The binder, an antibody Fv, covered a patch of helices and loops on a carrier domain-containing protein from Gammaproteobacteria. That surface mixed hydrophobic side chains with amides, several acids and a lysine.

Target sequence: MGLDAVEFIISIEKHYSITLPDEDLEGLAVVGNFVVYVANACEMQNGNEIEFEEVYETVKCFLYRDFNIPANEINLKSHFVNDLGMG

Starting Fv: VH: EVQLVESGGGLVQPGGSLRLSCAASGFTSSNYFIHWVRQAPGKGLEWVGAILPKLGYTNYADSVKGRFTISADTSKNTAYLQMNSLRAEDTAVYYCARLQLYGRYFSLLYWGQGTLVTVSS VL: DIQMTQSPSSLSASVGDRVTITCRASQVIDYSVAWYQQKPGKAPKLLIYAATKLQSGVPSRFSGSGSGTDFTLTISSLQPEDFATYYCQQGDFISFTFGQGTKVEIK

Here is the predicted structure of the unmutated complex.
């Protein structure tokens, strides 16, 4: 992931008060996999049960805010790099 | 205790329809995915499709796409597999299973005992 | 889509033997591999997740290894209760693919 992806990851970490290790992120290039991972990280690290739907909306919000990617171009099968251009 | 129980299997003629149910209990999280996996007699496991019940988001194997529909009633903690235009090759034991999350890894830890669907003239 | 190919399709072995089952993905996979055991008339049981990690309650004679496209399930000393069919699997949050299975018969 490039510098833009680092900022996105930091924003997610800050928003949920979690840590997303780089070694885990290498395999999470699909939006749905990332959303599921983040929701699980919230529960495992903080005991904070957050619904997948809320995490998905947050991810879409940050992608629009920080990368100008419209929500209607994002679905759970979107690839961050290949489909959404976050290289 | 997590439990999944399938029901609704039976004998049906080719071209017919049948609806299977997967009743889930013992989950402590509202975040879950239900997967349907089938196994024809003497054959291997074949993934059929899945649903995230809260979002209604679904995906299907090519072999059933357009004929099978997965839905859920979250008030009953139940997922459904609606099977239409059934063929002899759809004869199988149908399992439902729940996605297990461990970090970035995905597996099926909890399985029901299966319900038999026989498609025969 | 990613295809999973298991080898062999069946084998016969004696109690105490070391048994190795392989699974090959059609491309380098970003998702973990899981291994399942299935006995006749029963639902599959998860043995190994994340290619190498043993599920709780699974005997330590089961182990997994591999990376990239090639993955292996090993039973270090086959026991009579290990008569079963074994499946590898890969997938993500919303889709899965199973290998065709390997039937292990105890002589």
């Amino acid at each position: 992931m490039g510098l833009d992806a680092v900022e996105f990851i930091i924003s997610i970490e800050k928003h949920y008060s979690i840590t997303l290790p780089d070694e885990d992120l290498e395999g999470l290039a699909v939006v749905g996999n990332f959303v599921v991972y983040v929701a699980n990280a919230c529960e495992m690290q903080n005991g904070n049960e957050i619904e997948f739907e809320e995490v998905y909306e947050t991810v879409k919000c940050f992608l629009y805010r920080d990368f100008n990617i419209p929500a209607n171009e994002i679905n759970l099968k979107s690839h961050f790099v290949n489909d959404l251009g976050m290289g | 205790e997590v439990q999944l129980v399938e029901s609704g299997g039976g004998l049906v003629q080719p071209g017919g329809s049948l609806r299977l149910s997967c009743a889930a209990s013992g989950f402590t999280s509202s975040n879950y995915f239900i997967h349907w996996v089938r196994q024809a007699p003497g054959k291997g496991l074949e993934w059929v499709g899945a649903i995230l019940p809260k979002l209604g988001y679904t995906n299907y194997a090519d072999s059933v796409k357009g004929r099978f529909t997965i839905s859920a009633d979250t008030s009953k903690n139940t997922a459904y597999l609606q099977m239409n235009s059934l063929r002899a090759e759809d004869t199988a034991v149908y399992y439902c299973a729940r996605l297990q999350l461990y970090g970035r890894y995905f597996s099926l830890l909890y399985w029901g005992q299966g319900t038999l669907v026989t498609v025969s003239s | 889509d990613i295809q999973m190919t298991q080898s062999p399709s069946s084998l016969s072995a004696s109690v105490g033997d070391r048994v190795t089952i392989t699974c090959r993905a059609s491309q380098v996979i970003d998702y973990s591999v899981a291994w399942y055991q299935q006995k006749p008339g029963k639902a599959p049981k998860l043995l190994i997740y994340a290619a190498t990690k043993l599920q709780s309650g699974v005997p330590s004679r089961f182990s997994g290894s591999g990376s990239g496209t090639d993955f292996t399930l090993t039973i270090s000393s086959l026991q009579p209760e290990d008569f079963a069919t074994y499946y590898c699997q890969q997938g993500d949050f919303i889709s899965f693919t199973f290998g065709q299975g390997t039937k292990v018969e105890i002589k």

All complexes were computer models, so both the structures and the binding outcomes are predictions, not measurements. Numbering runs sequentially along each chain and follows no antibody scheme. Binder residues are marked heavy or light, and all others belong to the target. The starting Fv served as the first lead.

## Round 1: heavy N31Q, heavy L52I, light F93R

Heavy N31 in CDR-H1 hydrogen-bonded to the backbone of target I50 and F52, and heavy L52 in CDR-H2 rested against target F52. Light F93 in CDR-L3 contacted target G32, N33, V36 and L76, with a backbone hydrogen bond to N33. In the presence of heavy N31Q, heavy L52I and light F93R, predicted binding appeared diminished. The variant had no reliable placement on the target, and the loss could not be assigned to any one replacement.

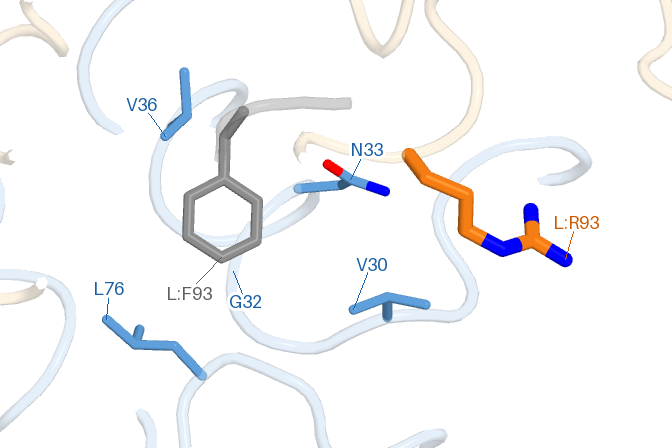
Light F93R, overlaid on the earlier design's pose near target G32, N33, V36 and L76, with the old side chain gray, the new one orange and target residues blue. Only one of the repeated predictions is pictured each time, with dashes for its possible hydrogen bonds; the text follows the consensus of the predictions, so the two can differ.

## Round 2: light F93L

This replacement kept a hydrophobic side chain against target G32, N33, V36 and L76 but removed the ring. When light F93L was modeled, the complex was greatly destabilized. No dependable pose emerged. Hydrophobicity alone seemed insufficient, perhaps because leucine could not span the patch as a broad, flat ring did.

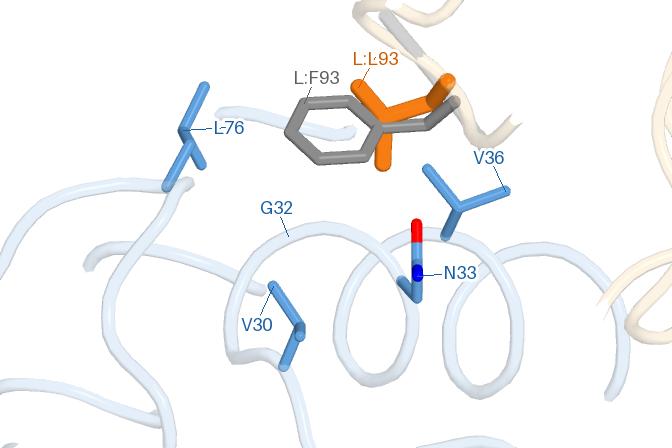
Light F93L with target V30, G32, N33, V36 and L76.

## Round 3: heavy G103E

Heavy G103 in CDR-H3 only grazed target Y37 and N40. Relative to the current lead, heavy G103E left the predicted association about the same. The glutamate lay near the like charge of target D24, while heavy R104 gained a salt bridge to that aspartate. The two effects may have cancelled, and the replacement was not kept.

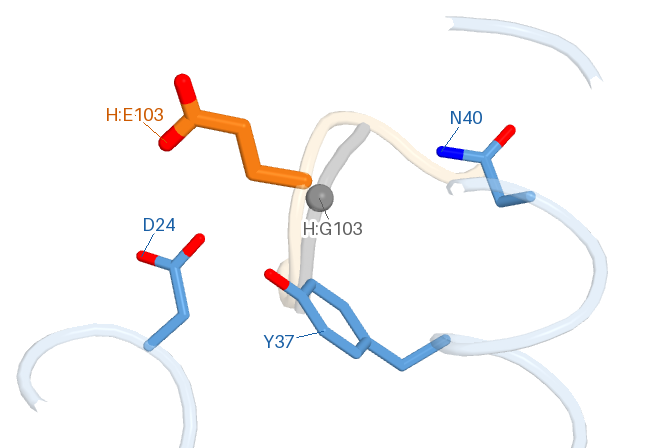
Heavy G103E with target D24, Y37 and N40.

## Round 4: heavy S30H

Heavy S30 in CDR-H1 hydrogen-bonded to target E49 through its backbone. For this binder, heavy S30H was predicted to be roughly binding-neutral. Histidine preserved that bond, as expected for a main-chain contact, and added no other. The lead kept its serine.

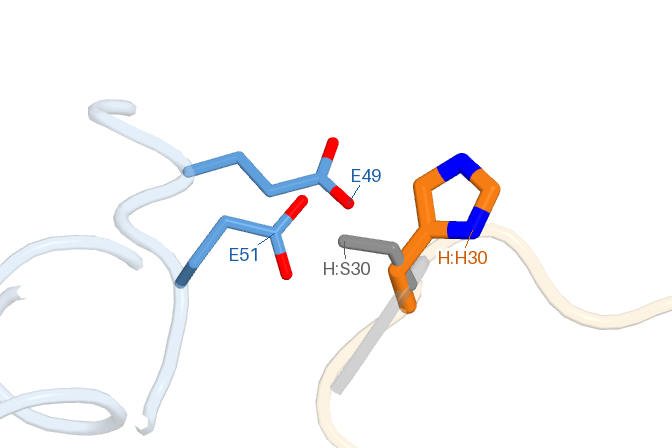
Heavy S30H with target E49 and E51.

## Round 5: heavy S29V, heavy Y32V, light F93L

In CDR-H1, heavy S29 brushed target E43 and E49, and heavy Y32 had no consistent contact. Light F93 lay across the patch around target V36. The short version for heavy S29V, heavy Y32V and light F93L: likely much worse binding, by prediction. The pose was uncertain. Light F93L alone had caused a large loss, so the valines evidently failed to rescue it, and their own effects remained unknown.

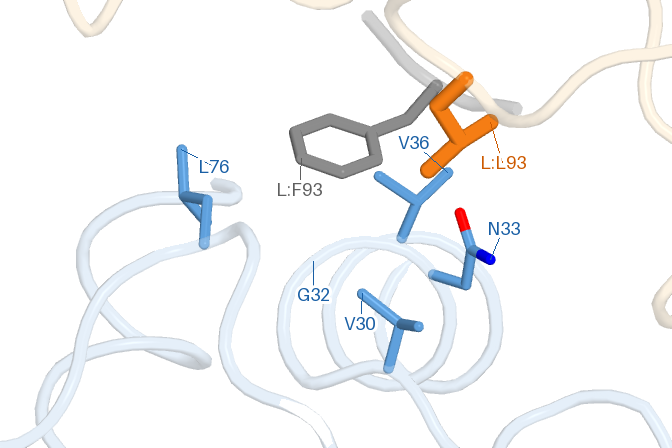
Light F93L beside target G32, N33, V36 and L76.

## Round 6: heavy N31Q, light D92L, light F93D

Heavy N31 bonded to the target backbone at I50 and F52. In CDR-L3, light D92 made only glancing contact with target N33, next to the closely packed light F93. With heavy N31Q, light D92L and light F93D present, predicted binding appeared sharply diminished. The Fv found no convincing placement. A charge facing target V36 and L76 was a plausible cause, though the replacements were not separated.

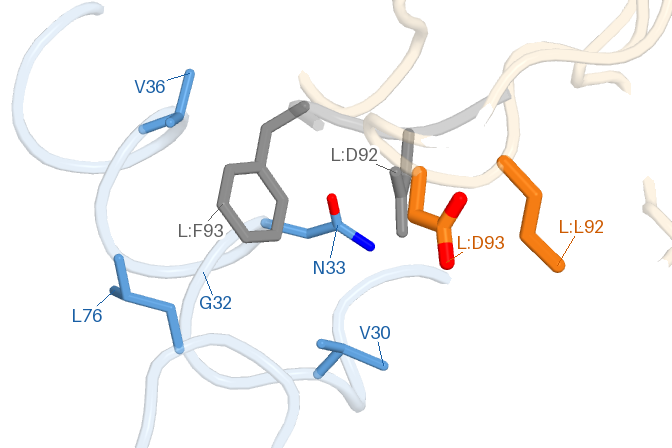
Light F93D and D92L, overlaid on the earlier design's pose near target G32, N33, V36 and L76.

## Round 7: heavy L101V

Heavy L101 in CDR-H3 sat against the target helix at V36 and N40. When heavy L101V was modeled, the complex was stabilized. Valine reached the same two residues, so the contacts did not explain the gain, although a shorter side chain may have fitted the space more comfortably. This variant became the current lead.

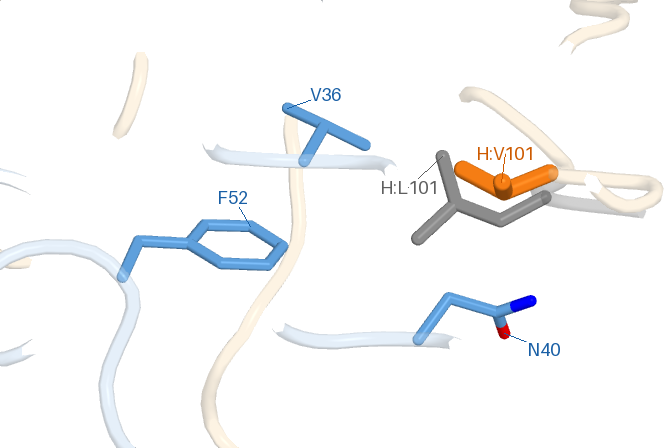
Heavy L101V with target V36, N40 and F52.

## Round 8: heavy N59L

Heavy N59 in CDR-H2 lay against target K77 and hydrogen-bonded to it. Relative to the current lead, heavy N59L greatly weakened the predicted association. No trustworthy pose remained. Leucine is similar in size but cannot accept a hydrogen bond, which suggested that the lysine needed a polar partner.

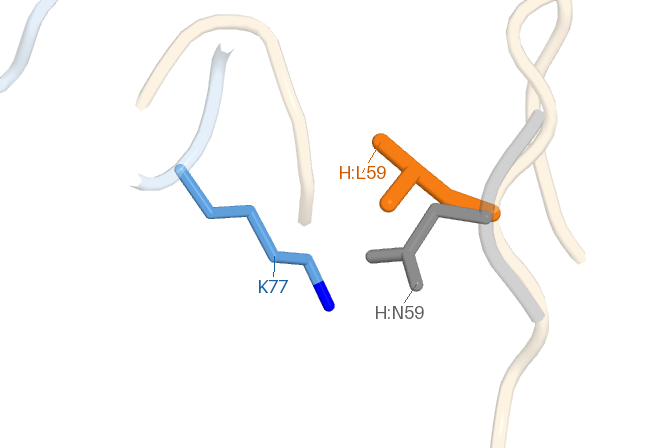
Heavy N59L with target K77.

## Round 9: heavy N59D

Here the amide bonded to target K77 gave way to an acid of nearly the same shape. For this binder, heavy N59D was computed to be about neutral for binding. Aspartate formed a salt bridge with K77, and heavy S29 gained a hydrogen bond to target E49. Either small polar side chain apparently satisfied the lysine, and asparagine stayed.

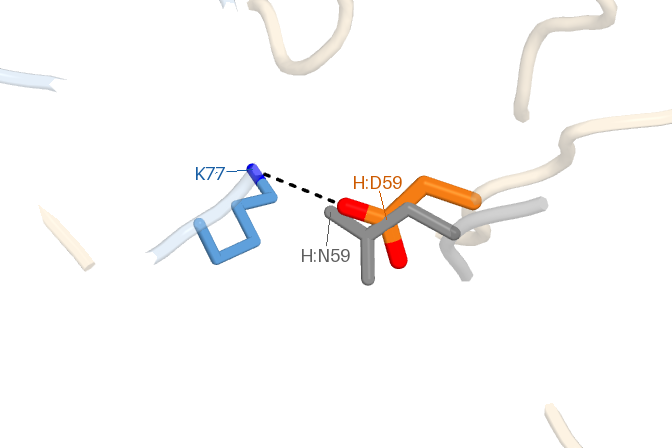
Heavy N59D with target K77.

## Round 10: heavy Y32M, heavy L55M, heavy F106H

Heavy Y32 now skimmed target F52, heavy L55 in CDR-H2 leaned on target E53, and heavy F106 in CDR-H3 covered target N33 and V36. In short, for heavy Y32M, L55M and F106H: worse binding was expected.

Heavy M32 stayed marginal, heavy M55 added contact with target Y56, and heavy R104 gained a salt bridge to target D24. However, heavy H106 scarcely reached N33 and V36, and light F93 lost its backbone bond to N33. Looser packing on that helix may have outweighed the gains, but no replacement was tested alone.

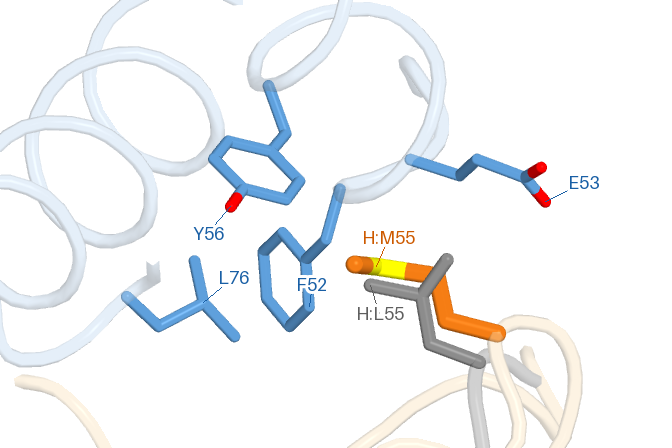
Heavy L55M with target F52, E53, Y56 and L76.

## Round 11: heavy V101F

The lead's heavy V101 touched target V36 and N40. In the presence of heavy V101F, modeled binding appeared strongly diminished. The ring kept those contacts and reached target F52, and heavy S29 bonded to target E49, but light F93 lost its backbone bond to target N33. Valine, leucine and phenylalanine thus fared progressively worse with size, suggesting that bulk here pushed other contacts out of place.

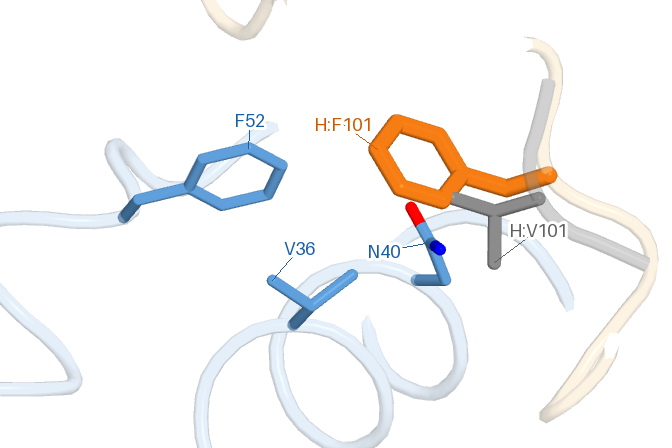
Heavy V101F with target V36, N40 and F52.

## Round 12: heavy N31Y

Heavy N31 hydrogen-bonded to the backbone of target I50 and F52 while nestling against E51 and F52. When heavy N31Y was modeled, the complex was destabilized. Tyrosine lost these contacts and only brushed target A39 and N40, and new packing of heavy L55 on F52 did not compensate. The short amide probably had the right reach for that backbone, consistent with the losses in both combinations containing glutamine.

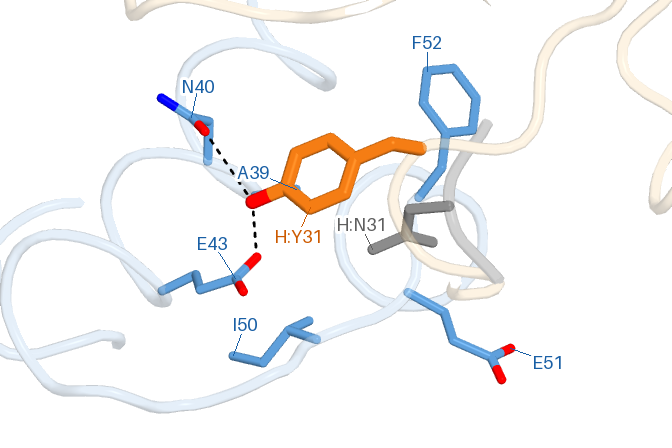
Heavy N31Y with target A39, N40, I50, E51 and F52.

## Round 13: light Y31K

Light Y31 in CDR-L1 rested on target N33 and hydrogen-bonded to it. Relative to the current lead, light Y31K did not appreciably alter the predicted association. Lysine made no lasting contact, so the tyrosine's interactions seemed dispensable, perhaps because light F93 and heavy F106 also engaged N33. The lead was unchanged.

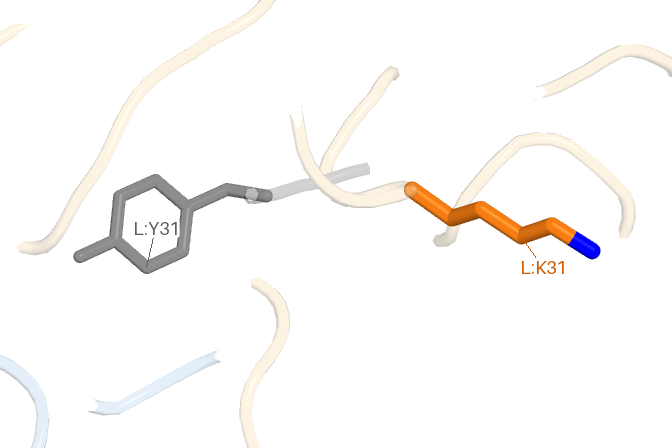
Light Y31K, with the old binder overlaid on the new pose and no target residue close enough to draw.

## Round 14: heavy N59W

This replacement put a large indole where asparagine had bonded to target K77. For this binder, heavy N59W was predicted to hinder binding severely. The models gave no reliable arrangement. Like leucine, and unlike asparagine or aspartate, tryptophan offered the lysine no side-chain oxygen, and its bulk may have added crowding.

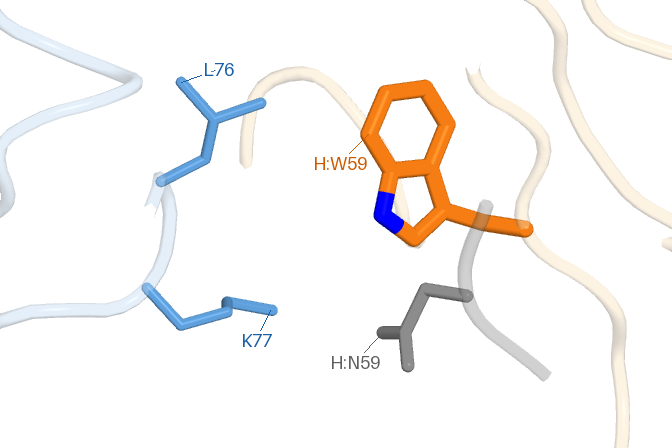
Heavy N59W with target L76 and K77.

## Round 15: heavy F33V

Heavy F33 in CDR-H1 pressed against target V36 and F52. The short version for heavy F33V: likely much better binding, according to the models. Valine only grazed F52, while heavy L55 gained contact with target Y56. The ring may have been propping the surfaces apart, so that removing it let CDR-H2 settle closer. This variant became the current lead.

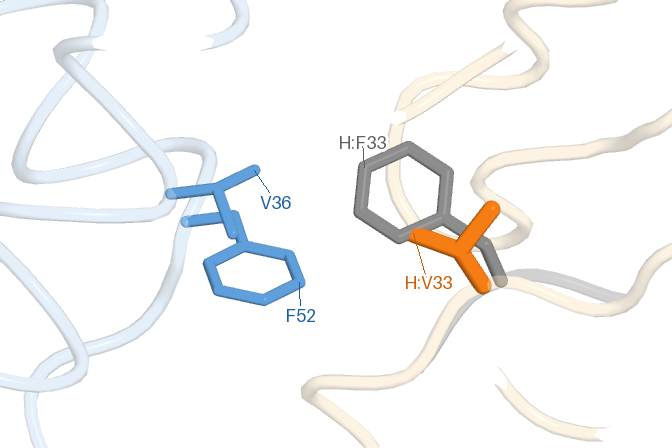
Heavy F33V with target V36 and F52.

## Round 16: heavy K54I

Heavy K54 in CDR-H2 had begun in a salt bridge with target E51 but now lay against target E53. In the presence of heavy K54I, predicted binding appeared essentially unaffected. Isoleucine contacted target E51 and F52 instead, suggesting that the positive charge had contributed little. It was not adopted.

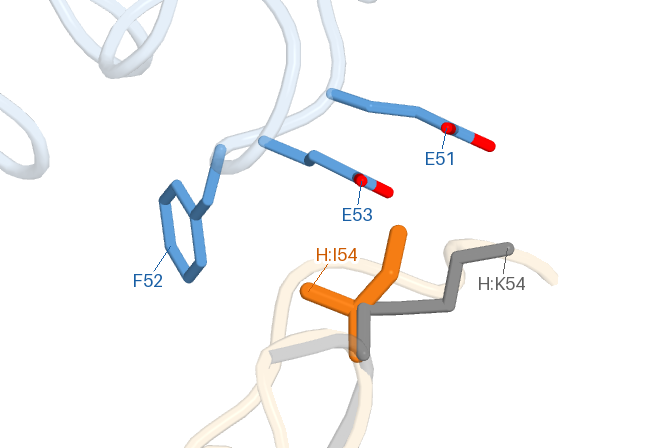
Heavy K54I with target E51, F52 and E53.

## Round 17: heavy K54R

The same lysine, resting on target E53, was exchanged for another cation. When heavy K54R was modeled, the complex was largely unaffected. Arginine lay against target E51 and formed a salt bridge with it, possibly too exposed to water to add much. The position seemed tolerant, and lysine stayed.

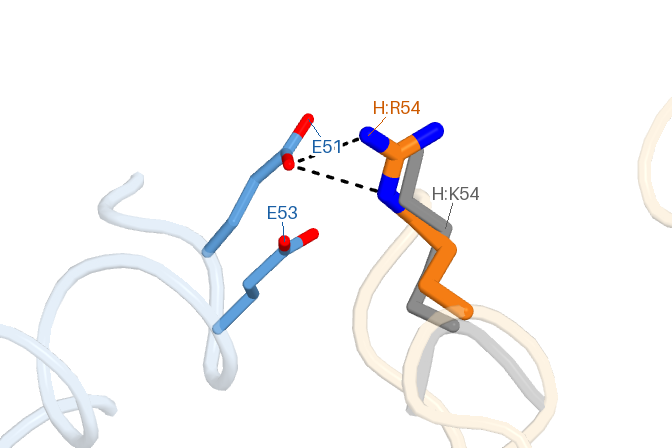
Heavy K54R with target E51 and E53.

## Round 18: heavy S30R, heavy K54S, light V33L

In the lead, heavy S30 hydrogen-bonded to target E51, heavy K54 touched target E53, and light V33 in CDR-L1 had no regular contact. Relative to the current lead, heavy S30R, heavy K54S and light V33L together strengthened the predicted association.

Heavy R30 made a salt bridge to E51 and a backbone hydrogen bond to target E49. Heavy S54 only skimmed target F52 and E53, light L33 remained out of contact, and heavy L55 gained packing on target L76. Moving the positive charge may have served the acidic loop better, but no single replacement could be credited. All were kept.

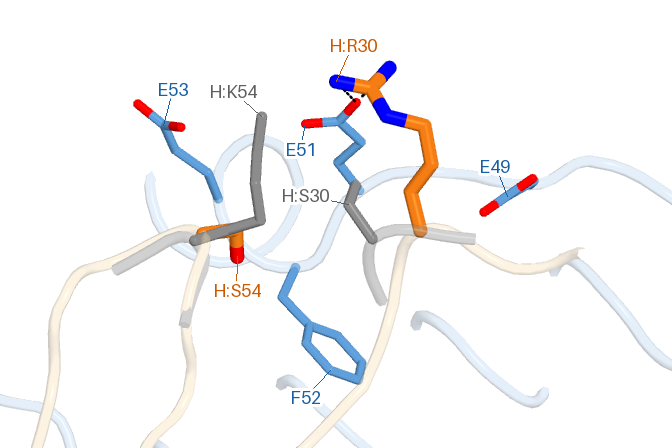
Heavy S30R and K54S with target E49, E51, F52 and E53.

## What the predictions favored

The best design carried heavy S30R, F33V, K54S and L101V with light V33L. It had a confidently modeled interface and far better predicted binding than the starting Fv.

Final Fv: VH: EVQLVESGGGLVQPGGSLRLSCAASGFTSRNYVIHWVRQAPGKGLEWVGAILPSLGYTNYADSVKGRFTISADTSKNTAYLQMNSLRAEDTAVYYCARLQVYGRYFSLLYWGQGTLVTVSS VL: DIQMTQSPSSLSASVGDRVTITCRASQVIDYSLAWYQQKPGKAPKLLIYAATKLQSGVPSRFSGSGSGTDFTLTISSLQPEDFATYYCQQGDFISFTFGQGTKVEIK

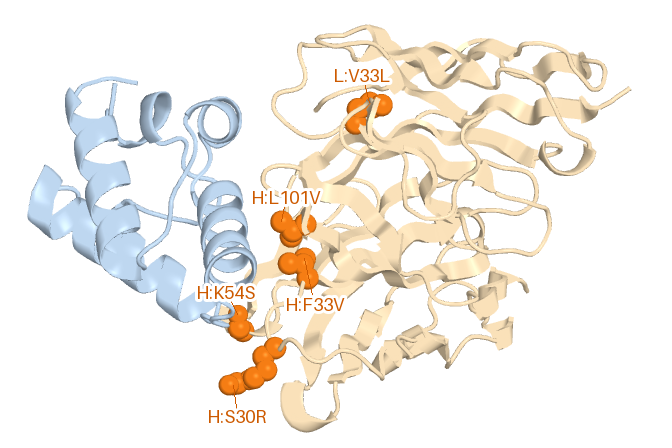
The whole final complex, with the target pale blue, the binder pale orange and side chains that differ from the start as orange spheres.

The predictions favored an aromatic ring at light 93, spanning target G32, N33, V36 and L76, and a short amide at heavy 31 for the backbone of target I50 and F52. Near target V36 and F52, they preferred compact valines at heavy 33 and 101. Heavy 59 did best with asparagine or aspartate, although light D92 supplied the salt bridge to target K77 in the final model.

Support was less direct for arginine at heavy 30, facing target E51, and phenylalanine at heavy 106, on target N33 and V36. Heavy L52, L55, Y57 and R104 added packing from target F52 and L76 to Y37, but none was varied alone. Heavy 54 and light 31 appeared tolerant.

The models argued against losing the ring at light 93, placing aromatic bulk at heavy 31, 33 or 101, and putting a hydrophobic side chain at heavy 59. An extra salt bridge did not by itself improve predicted binding, whereas trimming a side chain that already touched the target sometimes did.